Interviewer: What is the target, and where does the binder sit on it?

Designer: It is an ArsR-type helix-turn-helix domain protein from Pseudomonadota. The site spans a helical surface and the neighboring strands and loops, mixing small nonpolar patches with polar and positively charged side chains.

Interviewer: The target sequence is: MELQHLDKIERTHELDRMAVNAKRASEFLKALAHESRLMILCILAEGEKSVSELEEILSLRQPTVSQQLARLRGDGLVATRRDGKTIYYSLASEEARVVIGAVYDVFCRKQRKR

The starting design, a 94-residue minibinder, is: SKEVLKQFRQRVKDLKEAFEESDEDDEFNRKMLKASDIVLSISDEDLVELFDALDSDDEFKKVALELLGEDVKPYIDQILRIIGVEYQLVMNSQ

Predicted starting complex, target first:
């Protein structure tokens, strides 16, 4: 949208929308900008995982995985499902699904199929 | 049982340490650290009541405010998530 082609009222309204959207996008990117969180999200792009599965795949200590999952859940990027005694994590954000899918395709699924 | 409570407290201590070691210093981390301290201060009796309330987020929050006081209200969501997740992880290991 060319801001210079809008009248003053329309331009002010569009600039406010741009600022709100830029803030939202910035906070979303900040949530993703962490090595362990990106790795967790890439793994979850293939399907839901339990905490134990994430620990094994990542070779991380359980408190470290729990800390990152708590943050991802707090940011609305993952959701949980209980199945008996086990908690499963999955991607919950449509924005995360789109962006992580692209990251996964570039960095995580390179020459590997399926 | 006493072993479940001991394991639960150890898990919360380990989680708190992970947040302390984080190089992220934001409101989310500060609230999680405060909530962890609150959870670690809870008596065995009160923890058992809170565990029993975990079936409902609304019931849990009501019970938590009654047991811990209104001053924990800013941290109630974090307290719920810490207790709910970490207790489930202990029970998964039984």
């Amino acid at each position: 949208m060319e801001l210079q082609h809008l009248d003053k009222i329309e331009r002010t309204h569009e600039l406010d929308r741009m600022a709100v959207n830029a803030k939202r996008a910035s906070e979303f990117l900040k949530a993703l900008a962490h090595e362990s969180r990106l790795m967790i999200l890439c793994i979850l792009a293939e399907g839901e995982k339990s905490v134990s599965e994430l620990e094994e795949i990542l070779s991380l200590r359980q408190p470290t995985v729990s800390q990152q999952l708590a943050r991802l859940r707090g940011d609305g990027l993952v959701a949980t499902r209980r199945d008996g005694k086990t908690i499963y994590y999955s991607l919950a954000s449509e924005e995360a699904r789109v962006v992580i899918g692209a990251v996964y395709d570039v960095f995580c699924r390179k020459q590997r199929k399926r | 049982s006493k072993e479940v409570l001991k394991q639960f407290r150890q898990r919360v201590k380990d989680l708190k340490e992970a947040f302390e070691e984080s190089d992220e210093d934001d409101e989310f981390n500060r609230k999680m650290l405060k909530a962890s301290d609150i959870v670690l201060s809870i008596s065995d009796e009160d923890l058992v009541e809170l565990f029993d309330a975990l079936d409902s987020d609304d019931e849990f929050k009501k019970v938590a405010l009654e047991l811990l006081g209104e001053d924990v209200k800013p941290y109630i969501d974090q307290i719920l998530r810490i207790i709910g997740v970490e207790y489930q992880l202990v029970m998964n290991s039984q």

What kind of evidence do we have?

Designer: All structures and binding effects are computed, and none has been checked by experiment.

Interviewer: Does the binder mutation Phe28Met make binding tighter, looser or the same?

Designer: Tighter, by prediction, so it is kept. In the binder's second helix, Phe28 rests against target Ala70 and Arg71, whereas methionine lies against Arg71 and Gly74. A flexible chain may fit this surface better than a rigid ring. Other contacts change too: binder Met32 reaches target Ala70, for example, while binder Arg11 leaves target Gln62.

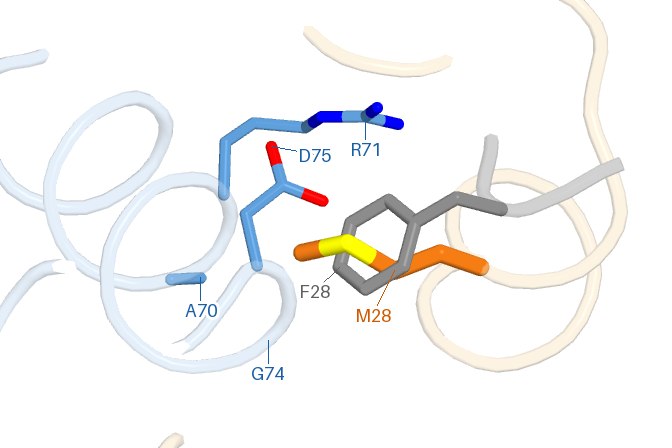
Phe28Met, with the old side chain in gray, the new one in orange, and target Ala70, Arg71, Gly74 and Asp75 in blue. These views use one predicted model apiece and draw its polar contacts as dashes; the text goes by what most predictions agree on, which may be fewer bonds.

Interviewer: Is Gln88Leu better or worse than the best design so far, or the same?

Designer: Far worse in the prediction, so glutamine stays. From the binder's fifth helix, Gln88 touches target Val51 and Thr86 and hydrogen-bonds to Ser52 and the Ile87 backbone. Leucine's side chain cannot make those bonds. It meets target Arg82 and Ile87 as the binder shifts, apparently a poor exchange in this design.

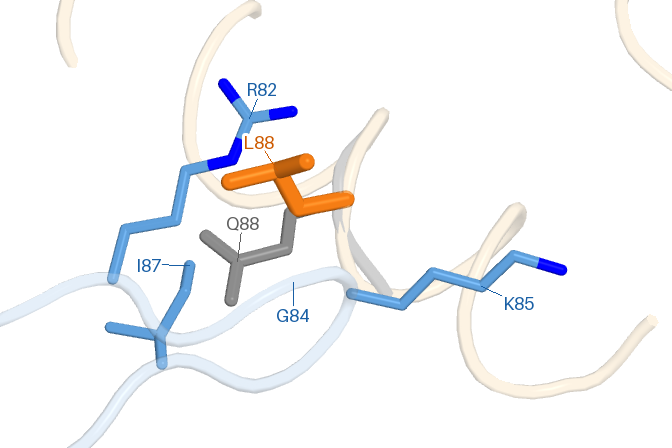
Gln88Leu near target Arg82, Gly84, Lys85 and Ile87, with the old binder overlaid on the new pose.

Interviewer: After Tyr87Glu, does the binder attach better?

Designer: No, it is expected to attach far less well. Binder Tyr87, also in the fifth helix, leans on target Lys85, and with glutamate the binder has no reliable placement. Offering lysine an opposite charge seems no substitute for the ring.

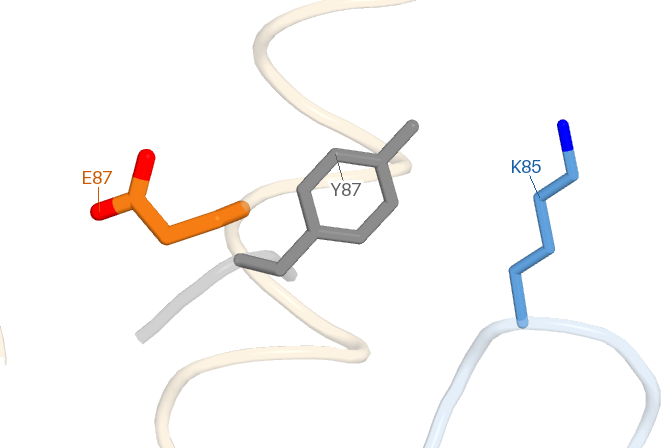
Tyr87Glu beside target Lys85.

Interviewer: Should Arg11Lys count as a downgrade?

Designer: No, a predicted upgrade, and it is carried forward with Met28. In the first helix, Arg11 has a salt bridge to target Glu55, while lysine hydrogen-bonds to target Gln62. The binder shifts, bringing its Asp14 and Ala18 against target Pro63 and letting its Gln88 bond to the target Gly84 backbone. Since the charge is unchanged, the benefit may come from this reseating.

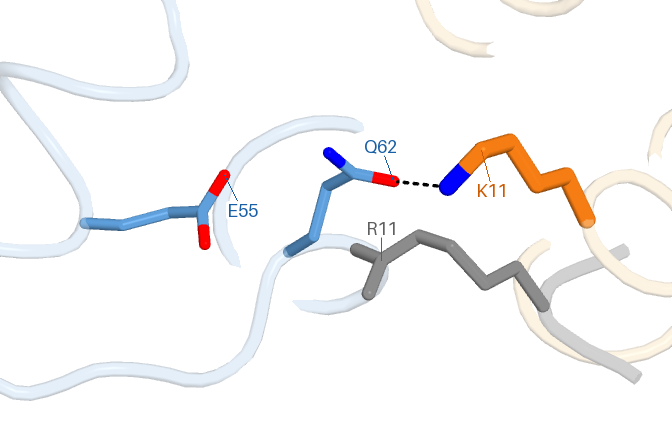
Arg11Lys with target Glu55 and Gln62.

Interviewer: Is Asp14Glu + Leu89Val enhancing, neutral or detrimental for affinity?

Designer: Strongly detrimental, as modeled. Binder position 14 still touches target Pro63. In the fifth helix, however, Leu89 reaches target Val51 and Gln62, and the shorter valine reaches only Gln62. Binder Gln88 also loses its bonds to the backbone of target Gly84 and Lys85. Lost reach is a plausible cause, but the mutations cannot be judged separately.

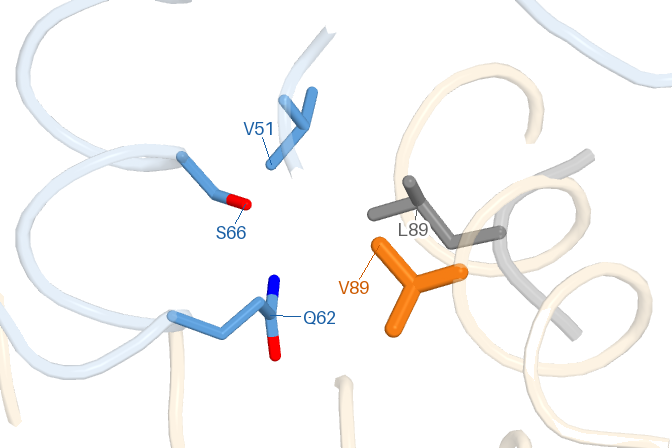
Leu89Val with target Val51, Gln62 and Ser66.

Interviewer: What is the verdict on Glu24Asp?

Designer: Much looser predicted binding. This binder loop residue keeps its salt bridges to target Arg37 and Arg71, but aspartate no longer nestles against Arg71. The backbone hydrogen bond from binder Ala18 to target Gln67 also goes. Length may matter alongside charge, though these are small changes for so large a drop.

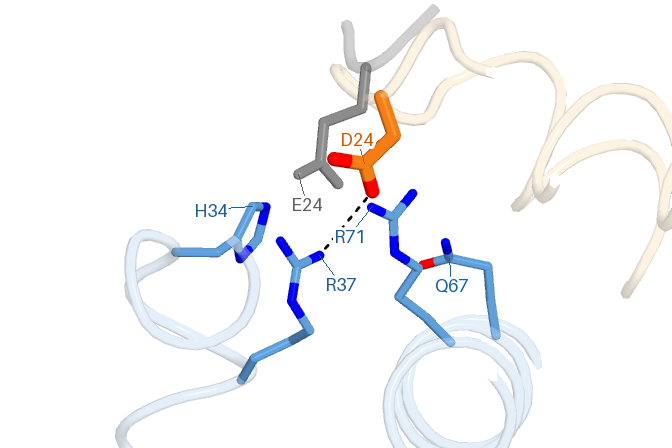
Glu24Asp among target His34, Arg37, Gln67 and Arg71.

Interviewer: How does Ser22Thr + Leu89Ile compare with the best design so far?

Designer: It is computed to be far worse. Binder loop position 22 only grazes target Gln67 either way, and isoleucine keeps leucine's contacts with target Val51 and Gln62. Yet binder Gln88 again loses its hold on target Gly84 and Lys85. Isoleucine and valine both branch close to the backbone, which might disturb the neighboring residue, but neither appears as a lone mutation.

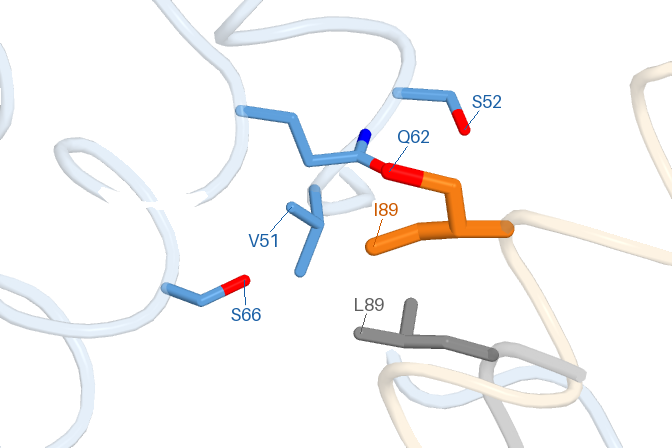
Leu89Ile with target Val51, Ser52, Gln62 and Ser66.

Interviewer: Does Asn92Leu help the binder attach?

Designer: No, modeled attachment is far weaker. Asn92, in the fifth helix, lies against target Lys85 and hydrogen-bonds to Thr86, while leucine hardly reaches either. Binder Gln88 lets go of target Lys85 as well. The polar amide seems to help secure this edge of the interface.

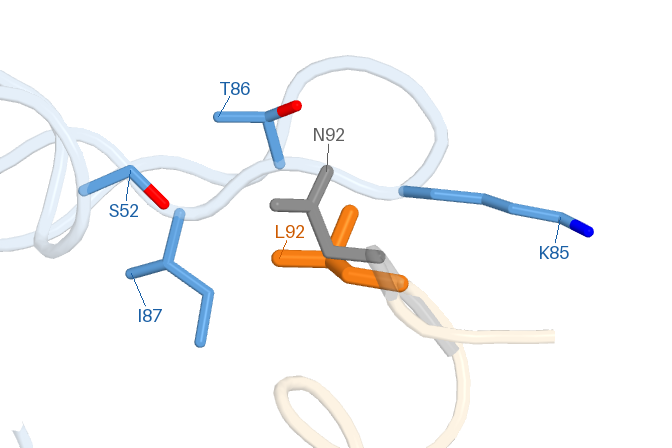
Asn92Leu near target Ser52, Lys85, Thr86 and Ile87.

Interviewer: Is Met91Glu a step down?

Designer: Yes, a predicted downgrade. Met91, in the same helix, only brushes target Lys85, and glutamate finds no lasting partner. Binder Asp57 gains a salt bridge to target Arg82, but the first helix loses contacts with target Gln62 and Pro63. A peripheral residue may thus influence how the whole binder sits.

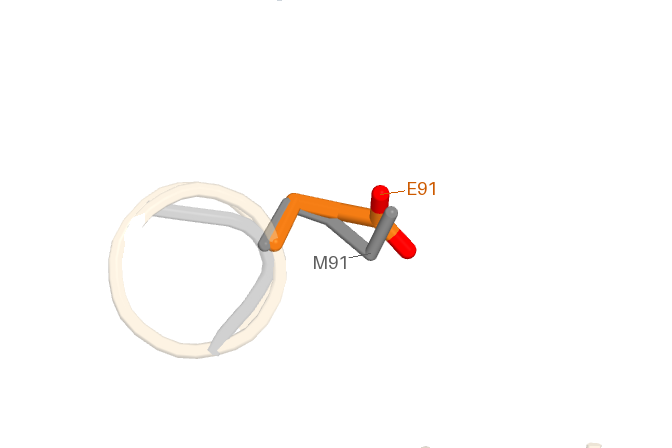
Met91Glu, with the old binder overlaid on the new pose.

Interviewer: How would you classify the effect of Val85Thr on affinity?

Designer: About neutral in the prediction, so valine stays. Both of these similarly shaped side chains reach from the fifth helix to target Ile87. Binder Ala18 loses its backbone bond to target Gln67 here too, suggesting that this loss alone does not explain Glu24Asp.

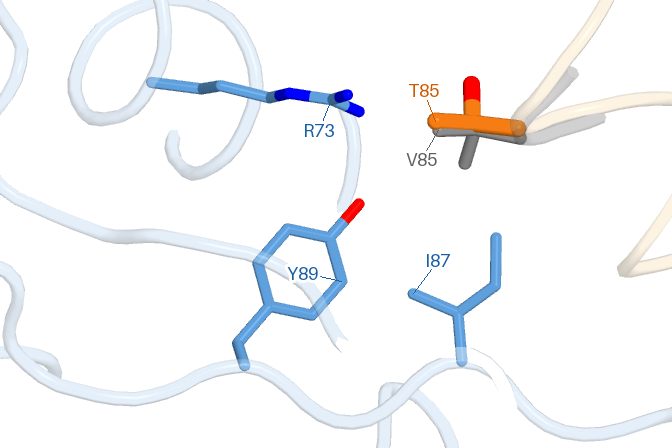
Val85Thr with target Arg73, Ile87 and Tyr89.

Interviewer: Tighter, looser or the same with Phe19Ser?

Designer: Far looser, by prediction. Phe19, in the first helix, lies against target Gln67, and the serine variant has no dependable bound arrangement. The large ring probably supplies packing that a small polar group cannot, and it may also support the binder's fold.

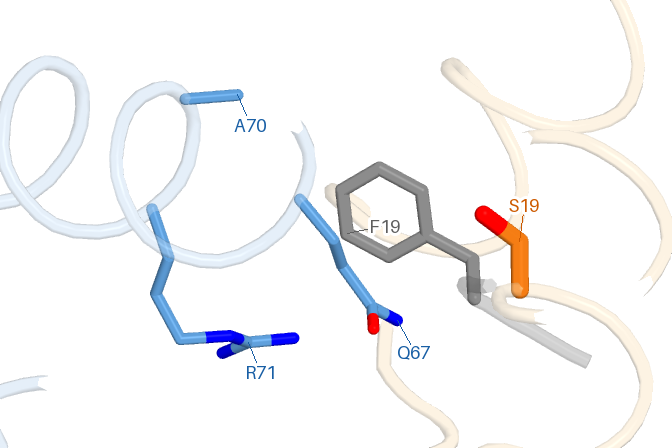
Phe19Ser near target Gln67, Ala70 and Arg71.

Interviewer: Is Met91Gln + Asn92Thr better, worse or the same?

Designer: Worse, as computed. Binder position 91 remains at the fringe of target Lys85. Threonine at 92 only skims target Lys85 and Thr86, giving up asparagine's packing and hydrogen bond. That echoes Asn92Leu, although Met91Gln may contribute.

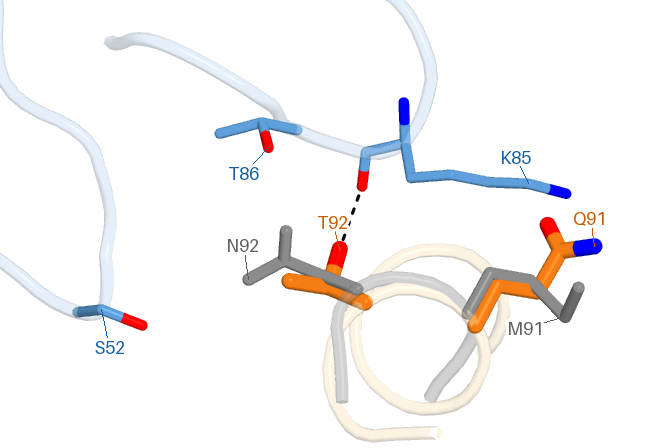
Met91Gln + Asn92Thr with target Ser52, Lys85 and Thr86.

Interviewer: Does the binder attach better with Gln88Glu?

Designer: No, it is predicted to attach far less well. Gln88 touches target Lys85 and Ile87 and bonds to the backbone of Gly84 and Lys85. Glutamate rests on target Thr86 and Ile87 without those bonds. Unlike an amide, its carboxylate cannot donate a hydrogen bond, which may be part of the cost.

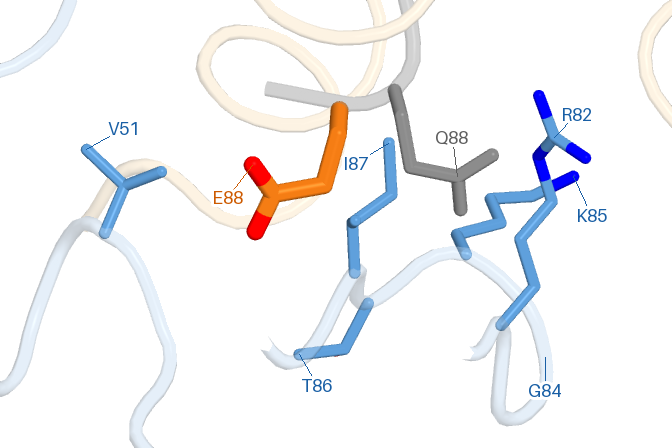
Gln88Glu among target Arg82, Gly84, Lys85, Thr86 and Ile87.

Interviewer: Is Arg81Glu + Gln88Leu a downgrade from the best design so far?

Designer: No, a predicted upgrade, and both mutations are kept. In the fifth helix, Arg81 sits against target Arg73, positive beside positive. Glutamate forms a salt bridge there and touches target Ala70. Leu88 gives up glutamine's hydrogen bonds but fits against target Arg82, Lys85 and Ile87, while binder Asn92 picks up a bond to the Lys85 backbone.

Since Gln88Leu alone fares badly, relief of the repulsion is a tempting explanation. But that earlier variant lacks Lys11, and Arg81Glu never appears alone, so the credit belongs to the pair.

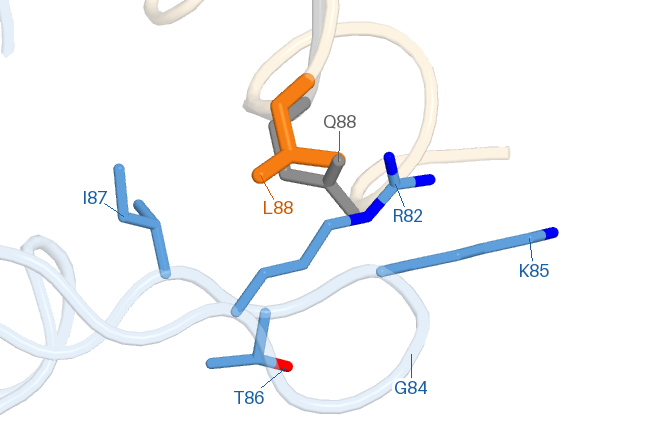
Gln88Leu with target Arg82, Gly84, Lys85, Thr86 and Ile87.

Interviewer: On this new background, is Glu24Asp enhancing, neutral or detrimental?

Designer: Strongly detrimental to modeled affinity again. The salt bridges to target Arg37 and Arg71 persist, but binder Phe19 parts from target Arg71, and binder Asn92 loses its bond to target Thr86. The shorter acid may hold its partners at a cost elsewhere, though the contacts do not settle this.

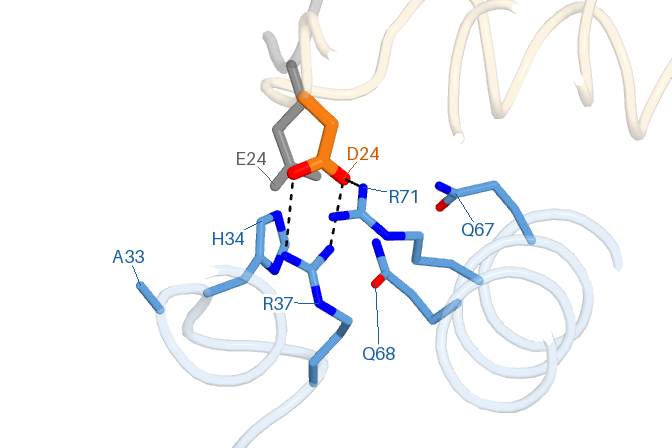
Glu24Asp near target His34, Arg37, Gln67, Gln68 and Arg71.

Interviewer: What is the verdict on Leu88Glu?

Designer: Much looser binding is expected. Leucine's packing against target Arg82, Lys85 and Ile87 gives way to contact with Thr86 and hydrogen bonds to Ser52 and the Ile87 backbone. Meanwhile, binder Glu81 loses its salt bridge to target Arg73, and binder Lys11 and Asn92 lose their bonds to target Gln62 and Lys85, respectively. The local gains apparently cannot repay those losses.

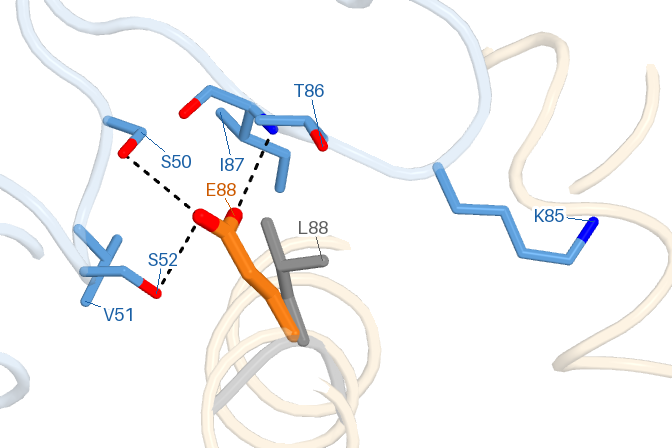
Leu88Glu near target Ser52, Lys85, Thr86 and Ile87, with the old binder overlaid on the new pose.

Interviewer: Which design is best overall?

Designer: The one carrying Arg11Lys + Phe28Met + Arg81Glu + Gln88Leu. It is predicted to bind far better than the start, with a confidently modeled interface.

Its sequence is: SKEVLKQFRQKVKDLKEAFEESDEDDEMNRKMLKASDIVLSISDEDLVELFDALDSDDEFKKVALELLGEDVKPYIDQILEIIGVEYLLVMNSQ

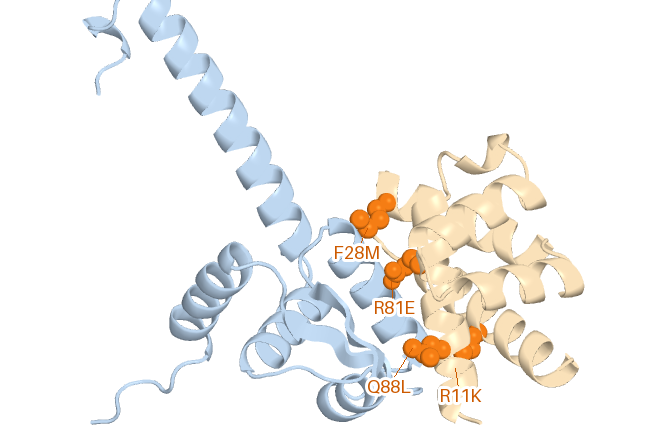
The final complex, with the target in pale blue, the binder in pale orange, and side chains that differ from the start as orange spheres.

Interviewer: What does this target want from a binder?

Designer: The predictions favor acids facing the arginines on its helices: binder Glu24 with target Arg37 and Arg71, binder Asp26 with Arg71, and binder Glu81 with target Arg73. They also favor nonpolar packing, with binder Leu15, Ala18 and the Phe19 ring around target Gln67, flexible Met28 by target Arg71 and Gly74, and Leu89 on target Val51 and Gln62. Hydrogen bonds come from binder Lys11 to target Gln62 and from binder Asn92 to target Lys85 and Thr86. Leucine at binder position 88 is favored only in the design that also has Lys11 and Glu81, while position 85 accepts valine or threonine.

In the binder, the predictions argue against shortening Glu24, trading the rings at 19 and 87 for serine and glutamate, replacing Asn92 and, less certainly, putting valine or isoleucine at 89. They also discourage adding acids simply because the site is positive: glutamate fares poorly at 87, 88 and 91, and is favored where it meets a target arginine directly.